The target here is a DUF5072 family protein from Nosocomiicoccus; the sequence shown may be only one domain of it. The binder is a 68-residue helical minibinder. Everything below, structures and outcomes alike, was computed rather than measured, so experiments could tell a different story.

Target sequence: MRKLSLTDIKKVIKHLIDENTDIKFVDHVEVNQPAPFCYVEVANTVPKNTKTMFVTVYNLHLRLVSKSANSSIQHDNNIQQIEEAFTNRLILPDTLDAFNQTDTSIVADYIDPKTNERNAVIGLSLTVAYGFKTKN
Starting binder sequence: SMEAYIASLPEDERAPALFRFLMRNREALRAMSPAEKAEFRRIFEAALQELDEDERELLRSMMEHILQ

Backbone model:
């Protein structure tokens, strides 16, 4: 079994976002990427190995950028779409299963002073077992 | 029975055996009726008692994720 890669995470999350929202998911942010868009980062990973098993917690940030308007309504609707999308279970590659997928939480919500665009950081965690601690 | 089989394994093979069972059967387990899932939980929980606490908690969490 191999670890869940950043590429795997991006593909799985892109699929979920594309199927359940009208927000563009990007692999990376280009200069002047038009809002609204979202992308994912691994904030950190935490090993949670047991006596016999390799286990990793992946702490993820889904970042949403929305156009700045006189109100936050479109940004708030985009957040709601993302949160509703993550009520669905992520489908990982066949050799892995996320055996704990947390609810989403709002980590940050602000206006970027450089771009004057609305930003949200939406957090969730996946716990994935991917191997065994055996000598053979 | 599942619990008897797990108890027959060396201690270091018990959690891996239960993990492989869940992964191999996860689609069938997801497709079960609520009554079948309730019975499976009872059976699997008995087998989990053959594990130490941290592996029991890990595999219980995995089972609940699959059944839900």
């Amino acid at each position: 079994m191999r670890k869940l890669s950043l590429t795997d995470i991006k593909k799985v999350i892109k699929h979920l976002i594309d199927e359940n929202t009208d927000i563009k998911f990007v692999d990376h942010v280009e200069v002047n990427q038009p809002a609204p868009f979202c992308y994912v980062e691994v904030a950190n990973t935490v090993p949670k190995n047991t006596k016999t098993m390799f286990v990793t917690v992946y702490n993820l940030h889904l970042r949403l950028v929305s156009k700045s308007a006189n109100s936050s309504i479109q940004h708030d609707n985009n957040i709601q779409q993302i949160e509703e999308a993550f009520t669905n279970r992520l489908i990982l590659p066949d050799t892995l299963d996320a055996f704990n997928q947390t609810d989403t939480s709002i980590v940050a919500d602000y206006i970027d002073p450089k771009t004057n665009e609305r930003n949200a950081v939406i957090g969730l965690s996946l716990t994935v077992a991917y191997g065994f601690k055996t000598k053979n | 029975s599942m619990e008897a089989y797990i108890a027959s394994l060396p201690e270091d093979e018990r959690a891996p055996a239960l993990f492989r069972f869940l992964m191999r059967n996860r689609e069938a387990l997801r497709a079960m009726s609520p009554a079948e899932k309730a019975e499976f939980r009872r059976i699997f929980e008995a087998a989990l008692q053959e594990l130490d606490e941290d592996e029991r908690e890990l595999l219980r969490s995995m089972m609940e994720h699959i059944l839900q």

The site on the target was mostly loops and strand edges. The strands supplied M53, V55, T127, A129 and F132, and one helix contributed T87. The loops supplied M1, T50, K51, T52, N88, R89, D94, T95, L96, D97, A98, F99, N100, Q101, T134 and N136. So the surface combined greasy patches, threonines, two acidic residues (D94 and D97) and two basic ones (K51 and R89). The starting binder had no reliable modelled placement on it, which means its own contacts can't be listed for the earliest comparisons.

The first variant carried E55K, in helix 4 of the binder. What E55 touched was unknown, because the parent sequence had no dependable pose. The interface with the target after E55K was predicted to be plausibly less stable, so E55 stayed. K55 had no trustworthy placement either, so the contacts didn't explain the result. The mutation did swap a negative charge for a positive one, and the target's K51 lies within this site.

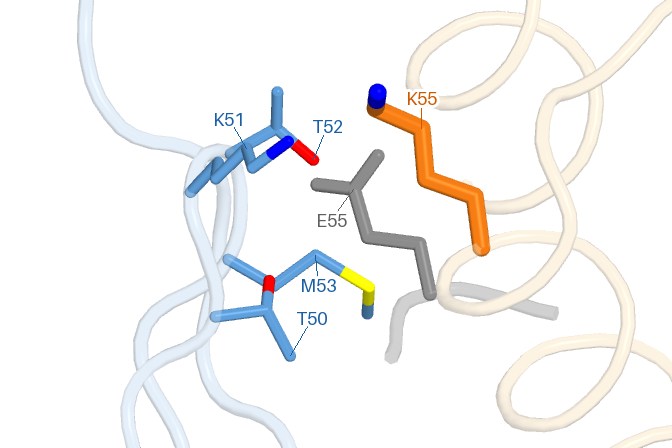
Close-up of E55K, with the old side chain gray, the new one orange, and target residues T50, K51, T52 and M53 blue. Dashes in these pictures mark polar contacts in a single prediction; the text counts only contacts that most of the models share.

Next came E55R at the same position, against the same parent sequence, with E55's contacts still undefined. For the E55R variant, predicted affinity for the target fell relative to the parent, which was kept. Again there was no reliable pose to read. Arginine, like lysine, reverses the charge, so a preference for an acidic residue here was a reasonable but unproven inference.

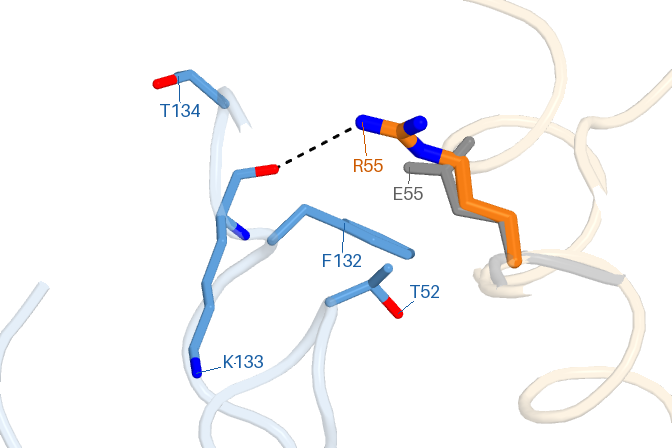
Close-up of E55R, with the old binder laid onto the new pose and target residues T52, F132, K133 and T134 drawn.

D54A changed the neighboring helix 4 residue, whose contacts in the parent sequence were also unresolved. D54A appeared to have no effect on predicted binding to the target, and the parent sequence was retained. A54 made only slight contact with the target's T50. Losing the charge seemed to cost little, which suggests that D54 was not doing essential work.

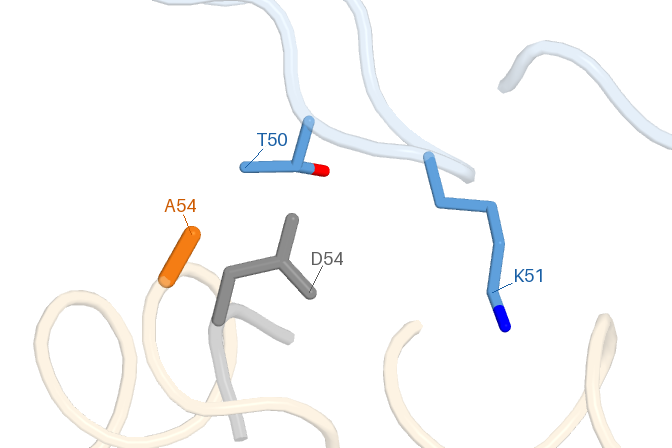
Close-up of D54A, with target residues T50 and K51 drawn.

R20Y moved to helix 2 of the binder. R20 had no dependable contacts to report. Our calculations indicated that R20Y was neutral toward complex formation with the target, so R20 remained. Y20 was modelled against F132, a sensible pairing of two aromatic residues, but that contact brought no predicted net gain.

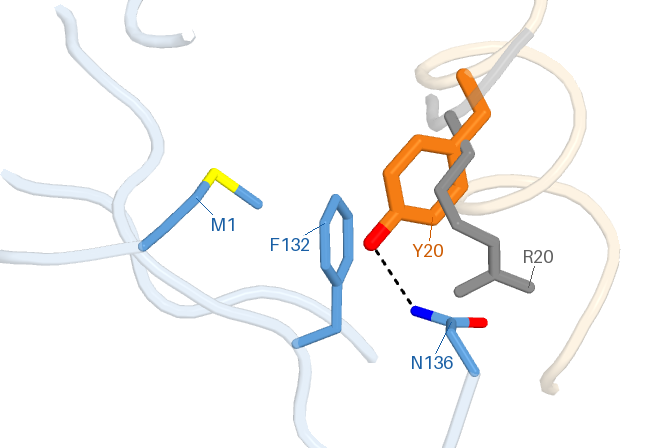
Close-up of R20Y, with target residues M1, F132 and N136 drawn.

D12M also fell in helix 2, replacing a small acidic side chain whose contacts were undefined. Predicted binding to the target after D12M was improved, tentatively, and M12 became part of the parent sequence. M12 lay against K51, T52 and T134. Methionine is longer and more hydrophobic than aspartate, so extra contact surface is a likely reason.

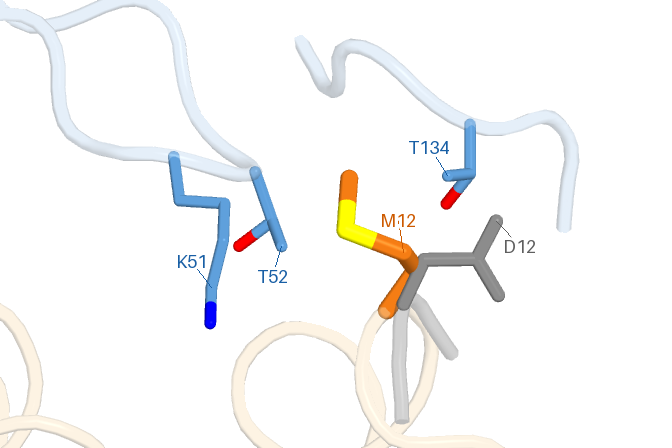
Close-up of D12M, with target residues K51, T52 and T134 drawn.

E55D returned to position 55, now alongside M12. In this parent sequence the contacts of E55 were visible: it hydrogen-bonded to T50 and T52, packed against both, and also hydrogen-bonded to the backbone of K51 and T52. The interface with the target after E55D was modelled as plausibly less stable, and E55 was kept. D55 had no reliable placement. Aspartate keeps the charge but is shorter, so reach may matter here as well as charge.

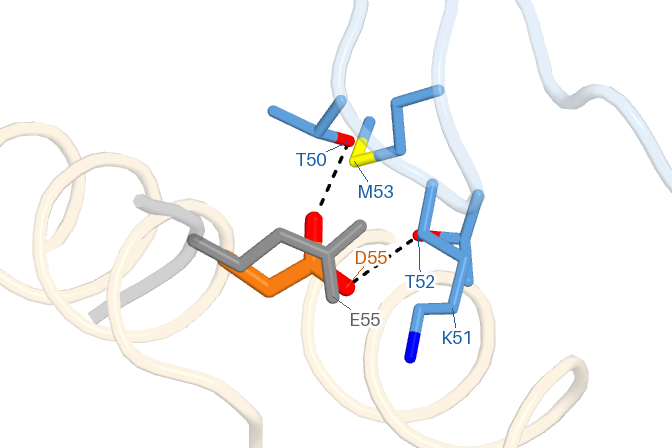
Close-up of E55D, with target residues T50, K51, T52 and M53 drawn.

F19Y added a hydroxyl to an aromatic residue in helix 2. F19 had packed against M1, M53, A129 and F132. For the F19Y variant, predicted affinity for the target rose by a large margin, and Y19 was carried forward. Y19 kept M1, A129 and F132 and exchanged M53 for F99. Elsewhere, E55 gained packing on M53, M62 gained a backbone-to-backbone hydrogen bond with F99, and H65 lost its contact with F99. Tyrosine keeps the ring and adds polarity, which may suit this mixed surface, though the contacts alone don't account for so large a gain.

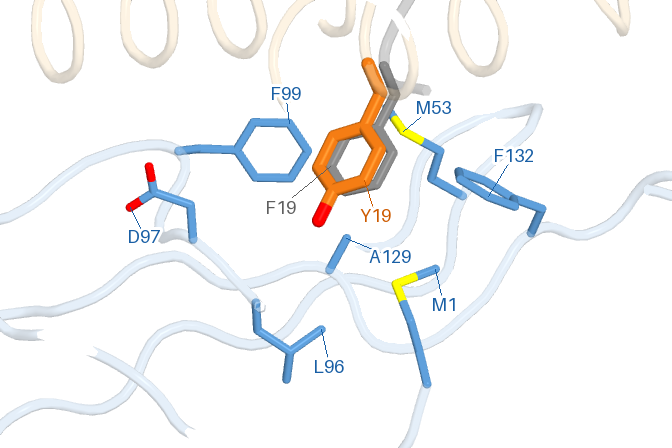
Close-up of F19Y, with target residues M1, M53, L96, D97, F99, A129 and F132 drawn.

E55R was then repeated, this time in the parent sequence containing M12 and Y19. There, E55 hydrogen-bonded to T50 and T52 and to the backbone of T52, and packed against T50, T52 and M53. E55R appeared to impair predicted binding to the target severely, so E55 stayed. R55 had no dependable pose. The charge reversal is again the likeliest problem, consistent with E55K.

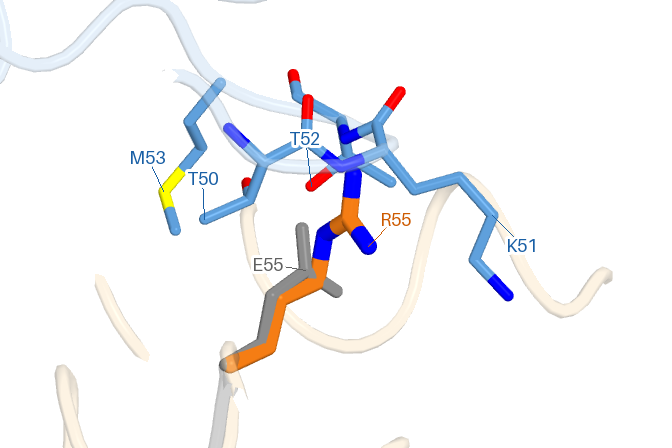
Close-up of E55R, with the variant laid onto the earlier design's pose and target residues T50, K51, T52 and M53 drawn.

H65N lay near the end of helix 4. H65 had packed against R89, A98 and Q101. Our calculations indicated that H65N favored complex formation with the target, and N65 joined the parent sequence. Oddly, N65 made only light contact with R89, A98 and F99. Asparagine is smaller than histidine and still polar, but the contacts didn't explain the improvement.

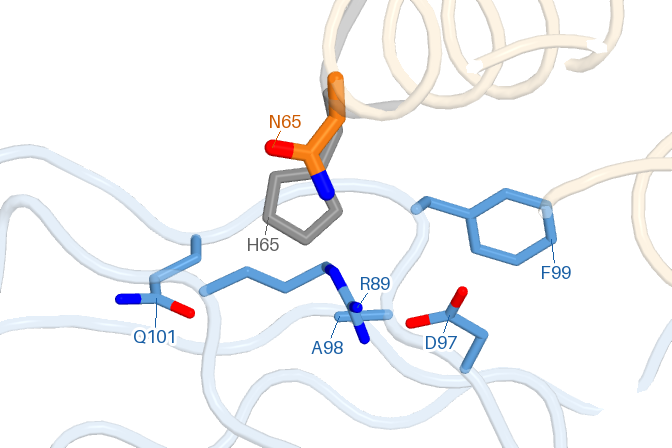
Close-up of H65N, with target residues R89, D97, A98, F99 and Q101 drawn.

I66L was a swap between two hydrophobic residues of the same size, next door in helix 4. I66 had no steady contact with the target. Predicted binding after I66L was improved, tentatively, and L66 was carried forward. L66 itself only grazed R89. The larger changes were at Y19, which gained packing on M53 and A98 and a hydrogen bond to the backbone of T95 while giving up F99. M23 lost L96, and R30 lost R89. Any benefit was therefore probably indirect.

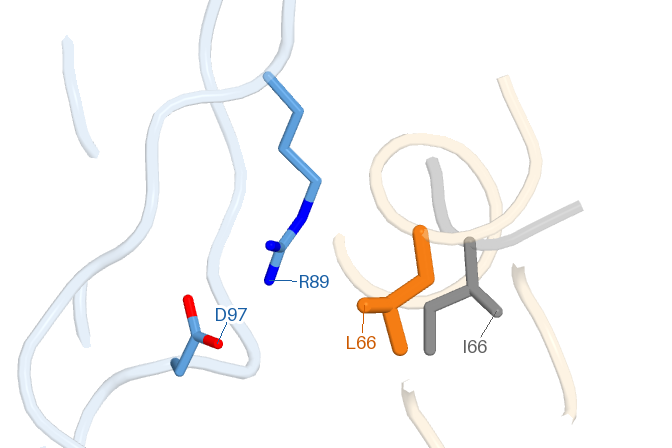
Close-up of I66L, with target residues R89 and D97 drawn.

N65F tested a large aromatic at position 65. In the updated parent sequence, N65 packed against R89 and N100, and its side chain hydrogen-bonded to the backbone of F99. The interface with the target after N65F was predicted to be far less stable, so N65 was retained. F65 packed against R89, N100 and Q101, and its own backbone hydrogen-bonded to R89. Y19 lost M53, A98 and the T95 backbone bond but regained F99; R30 picked up R89, and L58 picked up F99. A phenylalanine side chain can't replace asparagine's hydrogen bond, which probably contributed.

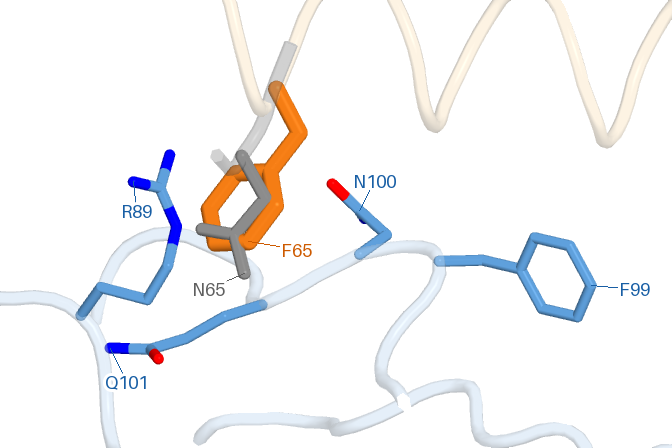
Close-up of N65F, with target residues R89, F99, N100 and Q101 drawn.

D52K was in a binder loop, where D52 formed a salt bridge with the target's K51. For the D52K variant, predicted affinity for the target fell sharply relative to the parent sequence, which stayed unchanged. K52 had only a marginal contact with K51. E11 also lost its packing on K51, Y19 its bond to the T95 backbone, and M23 its packing on D94. Placing a positive charge near K51 instead of a negative one is the likely cause.

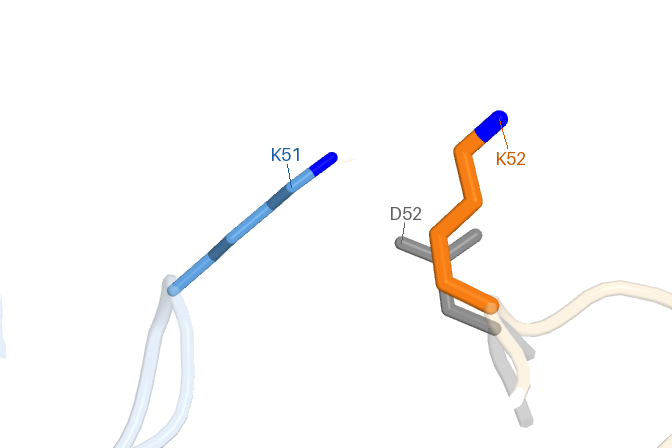
Close-up of D52K, with target residue K51 drawn.

R26N shortened a helix 2 arginine that formed salt bridges with D94 and D97 and packed against D97. R26N appeared to impair predicted binding to the target, and R26 was kept. N26 managed a hydrogen bond to D97, while M23 lost packing on D94, D97 and A98. Asparagine is neutral, so it can't replace the charge pairing with two acidic residues.

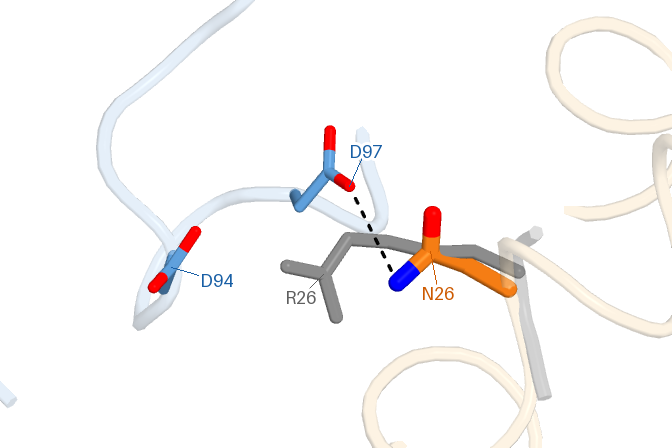
Close-up of R26N, with target residues D94 and D97 drawn.

N65H put the original histidine back, now alongside L66. N65 was packing against R89 and N100 and hydrogen-bonding to the backbone of F99. Our calculations indicated that N65H strongly disfavored complex formation with the target, and N65 remained. H65 packed only against R89. Y19 again traded M53, A98 and the T95 backbone bond for F99, while E55 gained M53 and L58 gained F99. Losing position 65's bond to the F99 backbone is a plausible part of the reason.

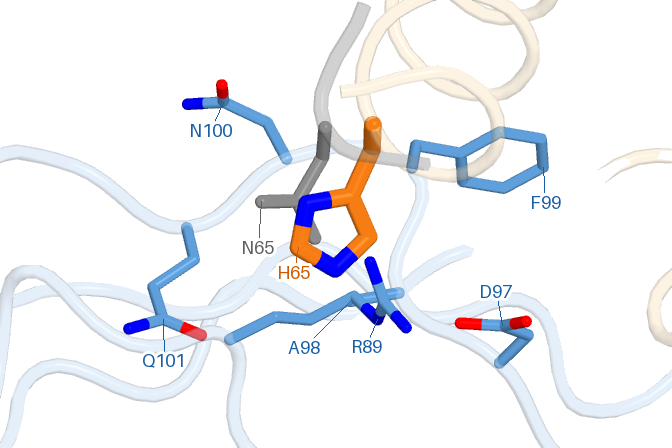
Close-up of N65H, with target residues R89, D97, A98, F99, N100 and Q101 drawn.

D54E lengthened an acidic side chain in helix 4 that packed against T50. Predicted binding to the target after D54E was unchanged, tentatively, and D54 was kept. E54 packed against T50 too. With the charge and the contact both preserved, a neutral result is unsurprising.

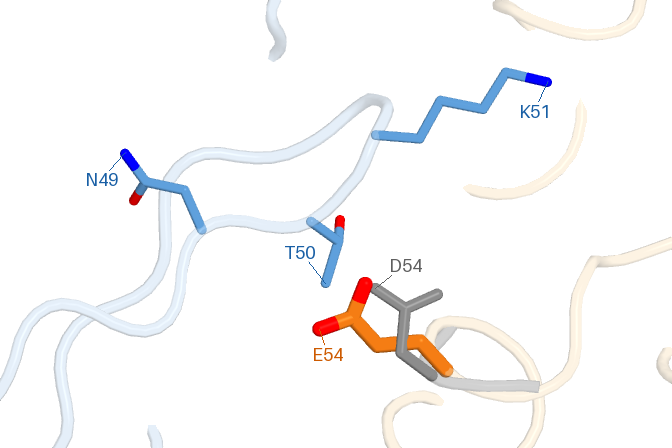
Close-up of D54E, with target residues N49, T50 and K51 drawn.

Y19N removed the aromatic ring at position 19. Y19 had packed against M1, M53, A98, A129 and F132 and hydrogen-bonded to the backbone of T95. The interface with the target after Y19N was predicted to be far less stable, so Y19 stayed. N19 packed against M53 and D97 and hydrogen-bonded to D97. N65 gained a hydrogen bond to R89, but M23 lost D94 and T95, and R26 lost its packing on D97. A small polar side chain probably couldn't replace the ring's broad hydrophobic contact.

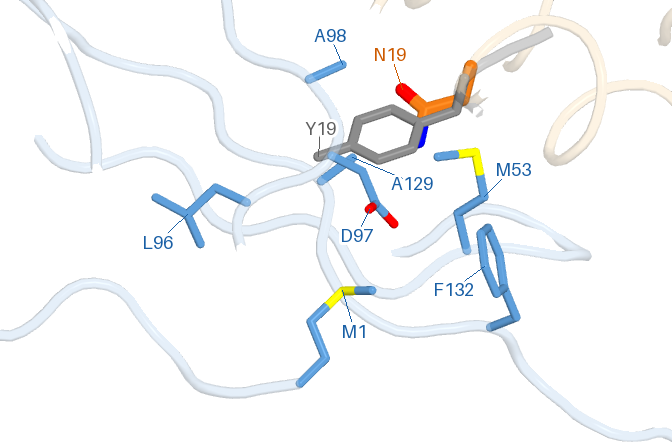
Close-up of Y19N, with target residues M1, M53, L96, D97, A98, A129 and F132 drawn.

N65L placed a hydrophobic residue of moderate size at position 65, in place of N65's packing on R89 and N100 and its bond to the F99 backbone. For the N65L variant, predicted affinity for the target fell relative to the parent sequence, which was left as it was. L65 packed against R89, A98, N100 and Q101, so it touched more residues, yet its side chain can't hydrogen-bond. Y19 made the same trade as before, losing M53, A98 and the T95 backbone for F99, while M23 gained L96 and R30 gained R89.

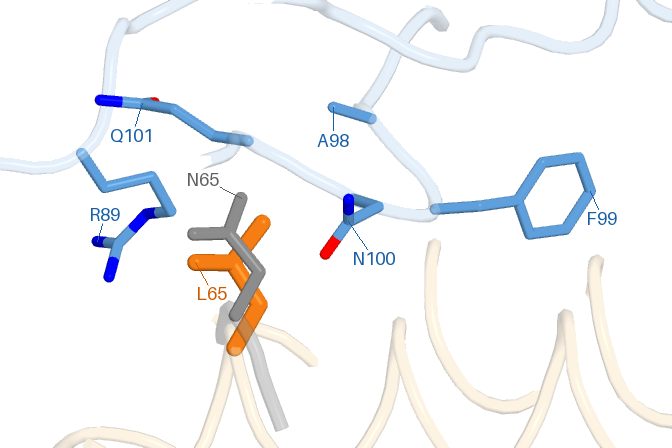
Close-up of N65L, with target residues R89, A98, F99, N100 and Q101 drawn.

That was the last variant. The best sequence overall was the one carrying D12M, F19Y, H65N and I66L, and it was predicted to bind far better than the starting design, with a well-defined modelled interface.

Final binder sequence: SMEAYIASLPEMERAPALYRFLMRNREALRAMSPAEKAEFRRIFEAALQELDEDERELLRSMMENLLQ

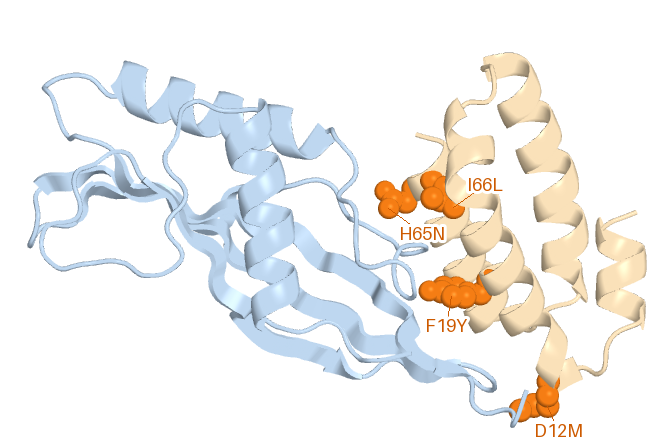
The whole final complex, with the target pale blue, the binder pale orange, and the side chains that differ from the start as orange spheres.

As for what this target wants from a binder, the predictions favor a helix 2 with a hydrophobic, partly aromatic face. Y19 sat at its center, against M1, M53, A98, A129 and F132. Tyrosine was favored over phenylalanine, and asparagine was strongly disfavored, so keep the ring and preferably the hydroxyl. M12 was favored over aspartate beside K51, T52 and T134, though no other residue was tried there. P16 and M23 also made contacts but were never varied.

Charge should complement the target. The predictions favor an acidic D52 facing K51, and an arginine at position 26 facing D94 and D97. Position 55 wants glutamate specifically: lysine, arginine and even the shorter aspartate were all predicted to be worse. Avoid positive charge near K51.

At position 65, asparagine was favored over histidine in two backgrounds, and over phenylalanine and leucine in the later one. In that later background, the variants that lost its bond to the F99 backbone all did worse, even when they packed on more residues. More contact there was not better.

Positions 54 and 20 looked tolerant: alanine or glutamate at 54, and tyrosine at 20, changed little. Leucine at 66 was favored over isoleucine, but with so little direct contact, that lesson is the one I'd hold most loosely.